# Tuning an antibody against a Bacteroidaceae HTH protein

The starting design is an antibody Fv modelled against an HTH domain-containing protein from Bacteroidaceae.

Target: MKLMLPKDCPKIAQSTLEAIIQNPYITIGQLSEVLKLSERTIKNRIVLLKREGLITRIGSRTSGYWEVFNNV

Starting design: VH: QVQLVQSGAEVKKPGASVKVSCKASGYTFTYYNIHWVRQAPGQGLEWMGRIVAYSGDTKYAPRLQDRVTMTRDTSTSTVYMELSSLRSEDTAVYYCARILPVGRDYWGQGTTVTVSS VL: DVVMTQSPLSLPVTLGQPASISCKSSQSLEDILDINQLNWFQQRPGQSPRRLIYEASNRDSGVPDRFSGSGSGTDFTLKISRVEAEDVGVYYCMQSFQYPFTFGQGTRLEIK

Computed backbone of the complex, before any changes:
Amino acid sequence: MKLMLPKDCPKIAQSTLEAIIQNPYITIGQLSEVLKLSERTIKNRIVLLKREGLITRIGSRTSGYWEVFNNV
Amino acid sequence: QVQLVQSGAEVKKPGASVKVSCKASGYTFTYYNIHWVRQAPGQGLEWMGRIVAYSGDTKYAPRLQDRVTMTRDTSTSTVYMELSSLRSEDTAVYYCARILPVGRDYWGQGTTVTVSS
Amino acid sequence: DVVMTQSPLSLPVTLGQPASISCKSSQSLEDILDINQLNWFQQRPGQSPRRLIYEASNRDSGVPDRFSGSGSGTDFTLKISRVEAEDVGVYYCMQSFQYPFTFGQGTRLEIK
Repeated sequence: MKLMLPKDCPKIAQSTLEAIIQNPYITIGQLSEVLKLSERTIKNRIVLLKREGLITRIGSRTSGYWEVFNNV
Repeated sequence: QVQLVQSGAEVKKPGASVKVSCKASGYTFTYYNIHWVRQAPGQGLEWMGRIVAYSGDTKYAPRLQDRVTMTRDTSTSTVYMELSSLRSEDTAVYYCARILPVGRDYWGQGTTVTVSS
Repeated sequence: DVVMTQSPLSLPVTLGQPASISCKSSQSLEDILDINQLNWFQQRPGQSPRRLIYEASNRDSGVPDRFSGSGSGTDFTLKISRVEAEDVGVYYCMQSFQYPFTFGQGTRLEIK
């Protein structure tokens, strides 16, 4: 099944957003492992996604999760 | 332009239920969460919960979670908040709001619910 | 629940003078990216609330630059550099760090 992404999702962050949509509980470390990117790169992608209003973080570093907002 | 329009004022007796509607327009309804916030007369704001319009997933304030139900109808772009077992302390203005992490928030005009015997 | 405590609860200000409102949280609001999930809302008399500030210090679109937010962790401040007549109302901080979201008690700003 192909995952649908918001039209305004920056290209560089699309794989990161896709992984978060598939698992809203995914950690920075797990994203780094799955996408084969450094944790610094993952954090930069996440900051971009937050700035575009596409995700937010809820809760603590270890027991929290991501909420995703779709934009047209 | 984004607009949230709520149903009209309600007067209820203790023990009854109330269901307030919030019709969204001017944006893609399923892309954003809707929050409910209430304000008792002369009092501050109280967050009641939120619903994810796409999935219908909800989070409620623990103080209310056994009495509140939030639903949505994607075909009419409408969110509903139902509060049961009403008490006088539930007398308040009830707001629906589209609140984003980044980007302008939009609020309904408010719905006054009065609970009196 | 995260408790949000505002001070003062009542703030009479002379027109054109600065105003400052404090908000303290019962735990840190810094998220995994070191971003503070603290918001400021304004409610003018008879109106619905409106967000002024998100992430502690970012103004929402259309908010005048006389409003500024600052602080981190558990201590936050909203400042109005020069109060105007239209600023009369109640100001609320709200944390969006974790559910349930919670508001401060509100600060009523009045022109004296």

Binder residues carry H: or L: for the heavy or light chain, and target residues have no prefix. Numbering is sequential along each chain. Every structure and effect described here comes from prediction, not measurement.

CDR-L1 sets L:I32 against I28, R57, R61 and W66, and L:L33 against K43 and I46. On either side, L:D31 and L:D34 form salt bridges with K50 and R61. In CDR-L3, L:F97 makes a backbone hydrogen bond with G59, while L:Y99 and L:F101 cover I58. Both L:Y99 and H:R50 engage E67. Elsewhere, H:Y31 rests on N70 and N71, H:N33 on F69, and H:P101 on T56.

Each trial mutates the reference, meaning the best design so far.

## 1. Position H:102

V to Q at position H:102 leaves predicted binding about the same. Valine only grazes K50, and the longer glutamine only grazes K50 and R51. Neither makes a firm contact, and the reference keeps valine.

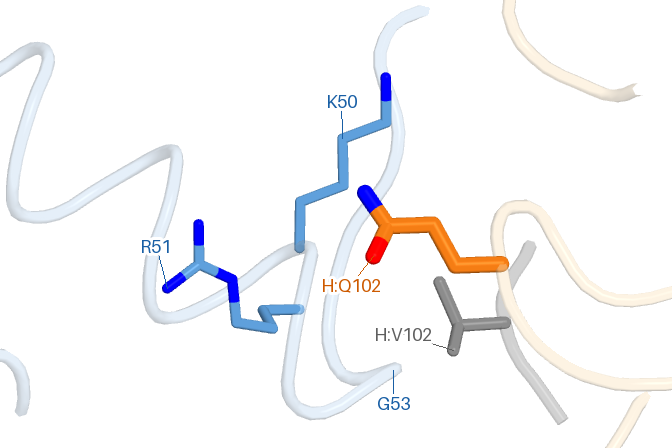
V to Q at H:102 near K50, R51 and G53, with the old side chain gray, the new one orange and the target blue. These views use one predicted model apiece and draw its polar contacts as dashes; a bond that most other predictions lack is treated as absent in the text.

## 2. Positions L:31 and L:32

D to R at position L:31, with I to D at position L:32, is predicted to impair binding severely. The variant cannot be placed reliably, so its contacts are unknown. Plausibly, arginine is repelled by K50 and R57, while aspartate brings charge to a site of hydrophobic packing. Both are discarded.

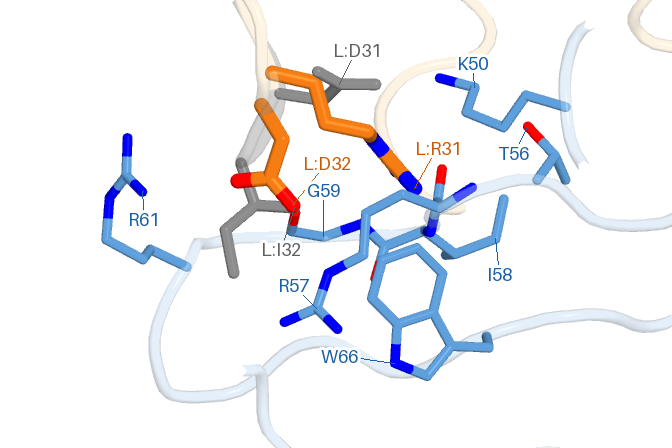
D to R at L:31 and I to D at L:32, overlaid on the reference pose near K50, R57, R61 and W66.

## 3. Position H:31

With Y to R at position H:31, the design outperforms the reference in silico and replaces it. Tyrosine lies against N70 and N71. Arginine instead forms a salt bridge with D8, hydrogen-bonds to the backbone of E52 and G53, and leans on L54. Its reach and hydrogen-bond donors appear to suit this polar patch. Elsewhere, R51 gains packing from H:V102 and a salt bridge from L:E55.

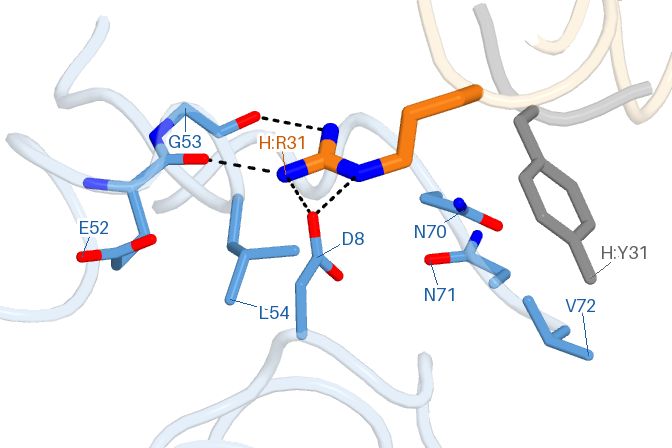
Y to R at H:31, with D8, E52, G53, L54, N70 and N71.

## 4. Position L:99

Y to K at position L:99 is expected to give a weaker binder. Tyrosine lies against I58 and E67 and hydrogen-bonds to the latter. Lysine offers a salt bridge to E67 but gives up the packing, apparently a poor exchange. Tyrosine stays.

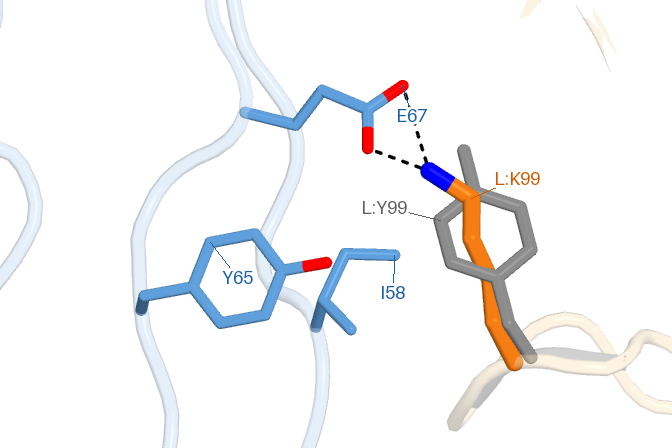
Y to K at L:99 beside I58, Y65 and E67.

## 5. Positions H:33 and L:99

Combining N to R at position H:33 with Y to F at position L:99 underperforms in silico. Arginine keeps the F69 contact, pairs with E67 and hydrogen-bonds to the V68 backbone. Phenylalanine touches I58, Y65 and E67 but lacks the hydrogen-bonding hydroxyl. Meanwhile, H:R31 loses its bonds to E52 and G53, and H:V102 leaves R51. These losses may outweigh the local gains. Neither mutation is kept.

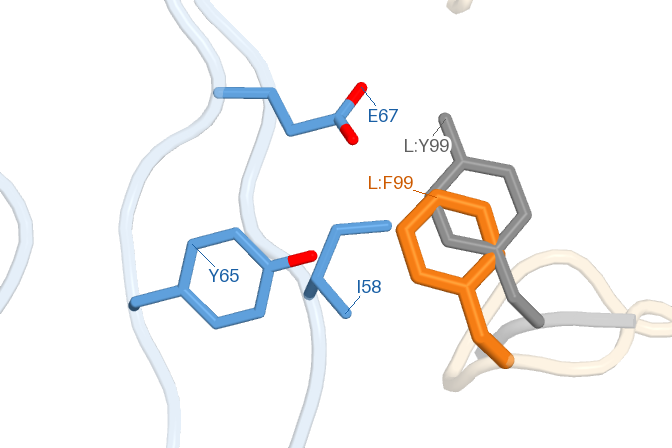
Y to F at L:99 among I58, Y65 and E67.

## 6. Position L:99

On its own, Y to F at position L:99 is predicted to impair binding and is dropped. The ring still covers I58, but both the packing and the hydrogen bond with E67 disappear. Since only a hydroxyl is removed, that group probably helps secure E67.

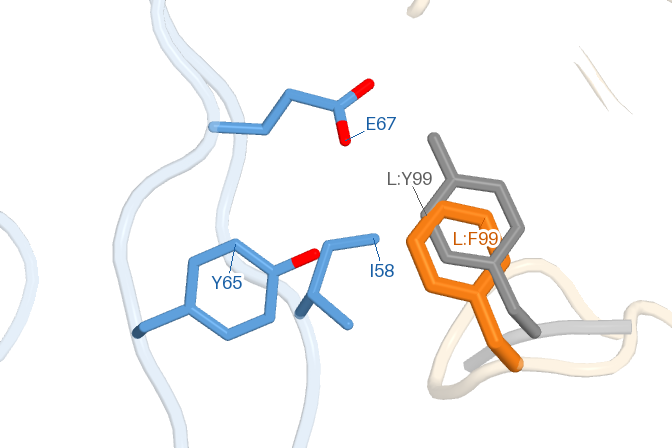
The single Y to F mutation at L:99, with I58, Y65 and E67.

## 7. Positions H:101 and L:34

The variant with P to Q at position H:101 and D to G at position L:34 is expected to be a much weaker binder. In the reference, proline contacts T56 and F69, and aspartate pairs with R61. No dependable pose emerges for the variant, so a lost charge pair and looser loops are only possible explanations. The reference stands.

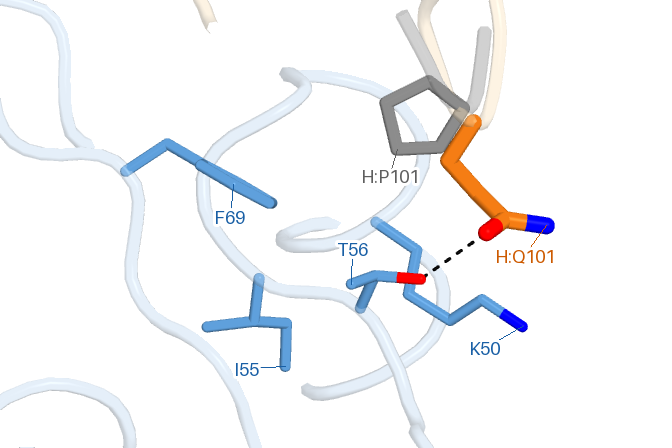
P to Q at H:101 near K50, I55, T56 and F69.

## 8. Position L:99

Y to G at position L:99 underperforms in silico and is rejected. Glycine scarcely reaches I58 and gives up E67, while H:V102 loses R51. A new hydrogen bond from H:N33 to E67 apparently cannot compensate. Together, the lysine, phenylalanine and glycine variants suggest that this site needs both ring and hydroxyl.

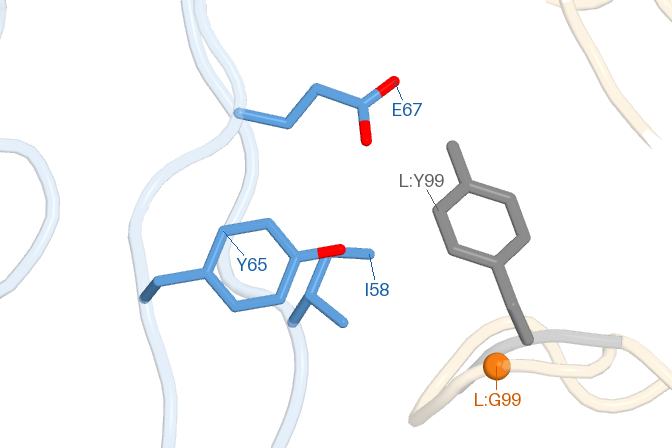
Y to G at L:99, with I58, Y65 and E67.

## 9. Position L:33

L to M at position L:33 is predicted to improve binding and enters the reference. Methionine retains leucine's contacts with K43 and I46 and also reaches W66, probably because it is longer and unbranched. The gain comes despite the loss of the salt bridge between L:D31 and K50.

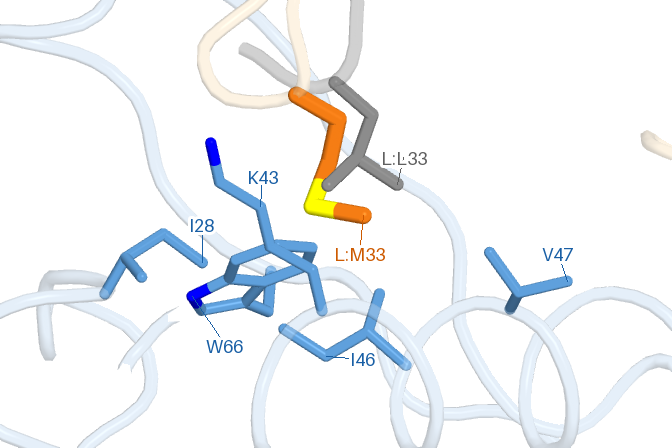
L to M at L:33 among I28, K43, I46, V47 and W66.

## 10. Positions H:54, H:101 and L:33

Together, Y to T at position H:54, P to W at position H:101 and M to V at position L:33 are expected to make a weaker binder. Threonine only brushes N70, surrendering tyrosine's packing against N71 and V72 and its bond to the V72 backbone. Tryptophan meets G53 instead of T56 and F69. Valine trades W66 for V47 and K50.

L:D31 regains K50, but L:E55 loses it, and H:R31 loses its bond to G53. No single mutation can be blamed, and none is retained.

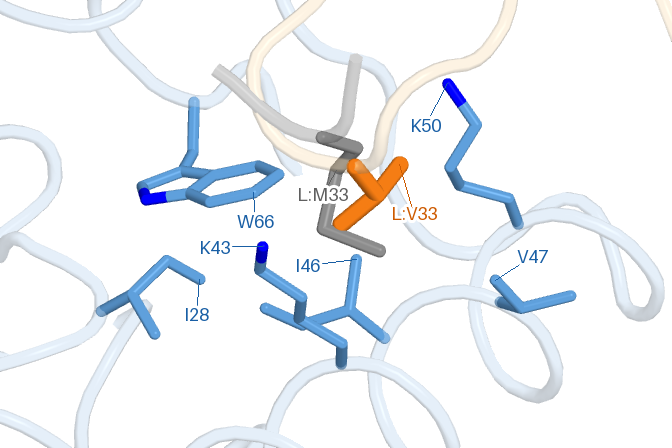
M to V at L:33, with K43, I46, V47, K50 and W66.

## 11. Position H:53

A to P at position H:53 performs about like the reference in silico. Neither residue contacts the target consistently, which may explain the tolerance, although H:R31 loses a contact with N70. Alanine remains.

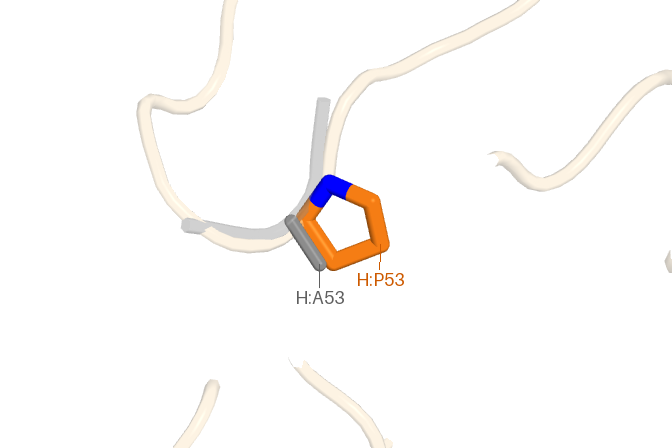
A to P at H:53, with no target residue close enough to show.

## 12. Position L:31

For D to Y at position L:31, binding is predicted to be greatly impaired. The reference aspartate lies against R57 and makes a backbone hydrogen bond with R61. The variant has no trustworthy placement, but its ring may crowd the loop. Both bulky replacements tried here fare badly, though only tyrosine is tested alone. Aspartate stays.

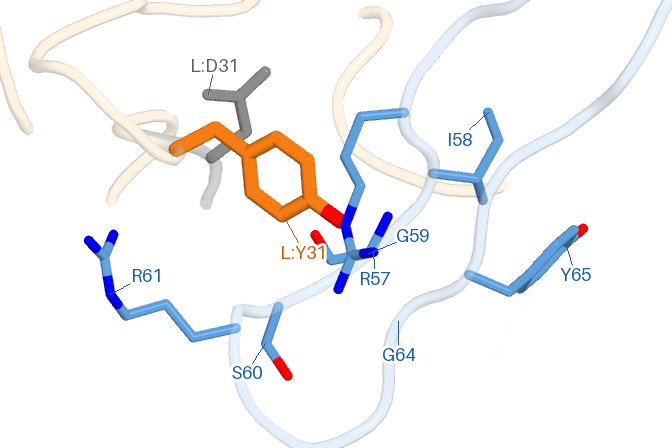
D to Y at L:31, overlaid on the reference pose near R57, G59, S60 and R61.

## 13. Positions H:33 and H:99

N to A at position H:33, with I to L at position H:99, outperforms the reference in silico, and both carry forward. Alanine still touches F69, while neither residue at H:99 has a lasting target contact.

H:V52 now meets F69 as H:P101 leaves it, and L:D34 gains a salt bridge with K43. However, H:R31 loses N70, and H:D57 approaches the like-charged E67. The benefit may come from an indirect resettling and cannot be assigned to either mutation.

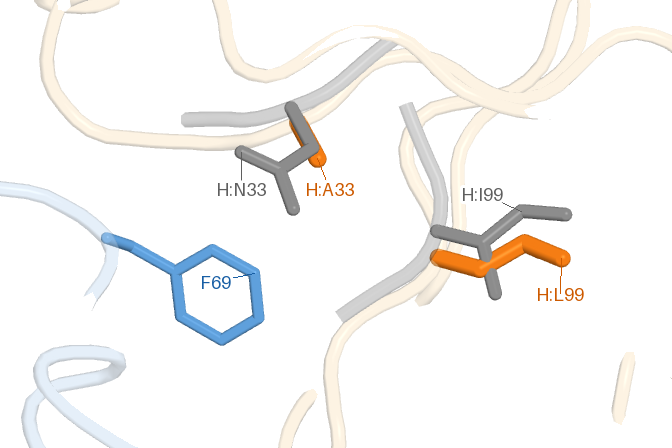
N to A at H:33 and I to L at H:99, with F69.

## 14. Positions H:32, H:102 and L:55

Y to F at position H:32, V to Y at position H:102 and E to P at position L:55 are jointly predicted to impair binding. Phenylalanine firms up a glancing contact with G53, and the new tyrosine covers K50 as well as R51. Proline, however, removes the salt bridge to K50. That charge pair may matter more than the added packing, but the trial does not isolate it. All are discarded.

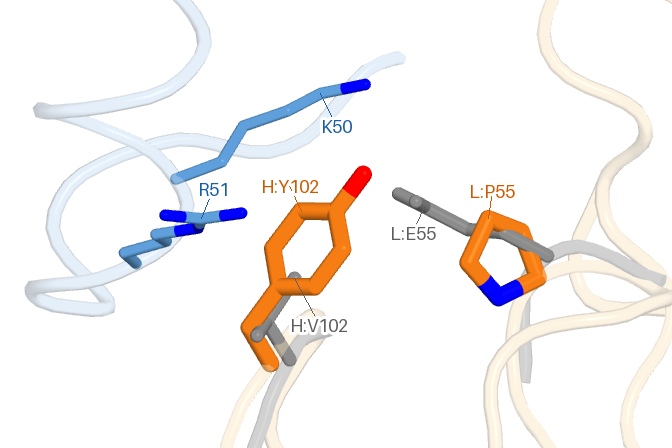
V to Y at H:102 and E to P at L:55, beside K50 and R51.

## 15. Positions H:101, H:102 and L:37

With P to S at position H:101, V to A at position H:102 and Q to N at position L:37, the design is expected to be a stronger binder and becomes the reference. Proline's packing against T56 gives way to light contact with K50, I55 and T56. Alanine keeps R51, and asparagine loses glutamine's faint touch on K50.

These local contacts do not explain the gain. Smaller side chains may let other loops settle, since H:R31 regains L54 and L:D31 recovers its backbone bond with R61.

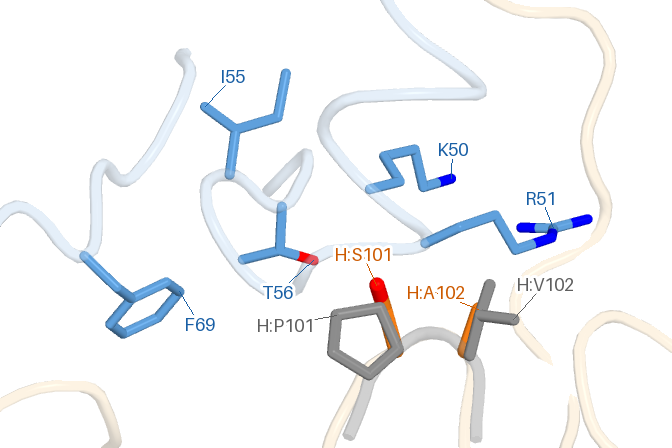
P to S at H:101 and V to A at H:102, with K50, R51, I55, T56 and F69.

## What the target wants

The design from trial 15 is the overall best and far outperforms the start in silico. It carries H:R31, H:A33, H:L99, H:S101, H:A102, L:M33 and L:N37.

Final design: VH: QVQLVQSGAEVKKPGASVKVSCKASGYTFTRYAIHWVRQAPGQGLEWMGRIVAYSGDTKYAPRLQDRVTMTRDTSTSTVYMELSSLRSEDTAVYYCARLLSAGRDYWGQGTTVTVSS VL: DVVMTQSPLSLPVTLGQPASISCKSSQSLEDIMDINNLNWFQQRPGQSPRRLIYEASNRDSGVPDRFSGSGSGTDFTLKISRVEAEDVGVYYCMQSFQYPFTFGQGTRLEIK

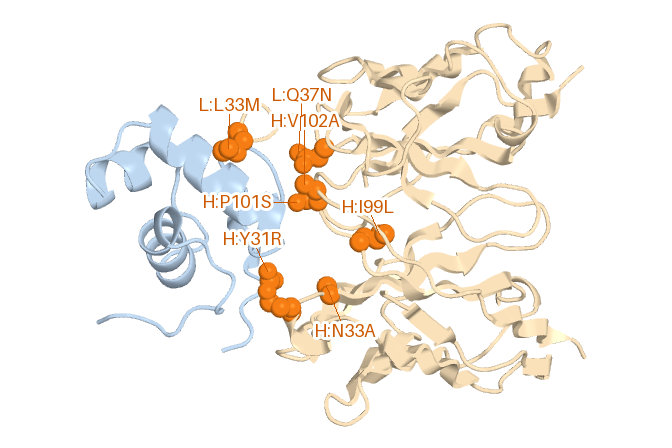
The final complex, with the target pale blue, the binder pale orange and the mutated side chains as orange spheres.

In the light chain, the predictions favor hydrophobic L:I32 and L:M33 against W66, flanked by aspartates at L:31 and L:34. Acidic side chains complement the basic surface, with L:D34 pairing with K43 and R61, and L:E55 with K50 and R51. Aromatic L:F97, L:Y99 and L:F101 cover I58 through S60, and the tyrosine also bonds to E67.

In the heavy chain, they favor arginine at H:31, reaching D8 and the nearby backbone. H:R50 holds E67, H:V52 covers F69, and H:T30 and H:Y54 engage the target's tail. Small residues at H:33, H:101 and H:102 are favored, though only as parts of combined mutations.

The predictions argue against bulk at L:31 and against removing the ring or hydroxyl at L:99. Less directly, combined mutations warn against charge at L:32, losing the acids at L:34 and L:55, and shrinking H:Y54.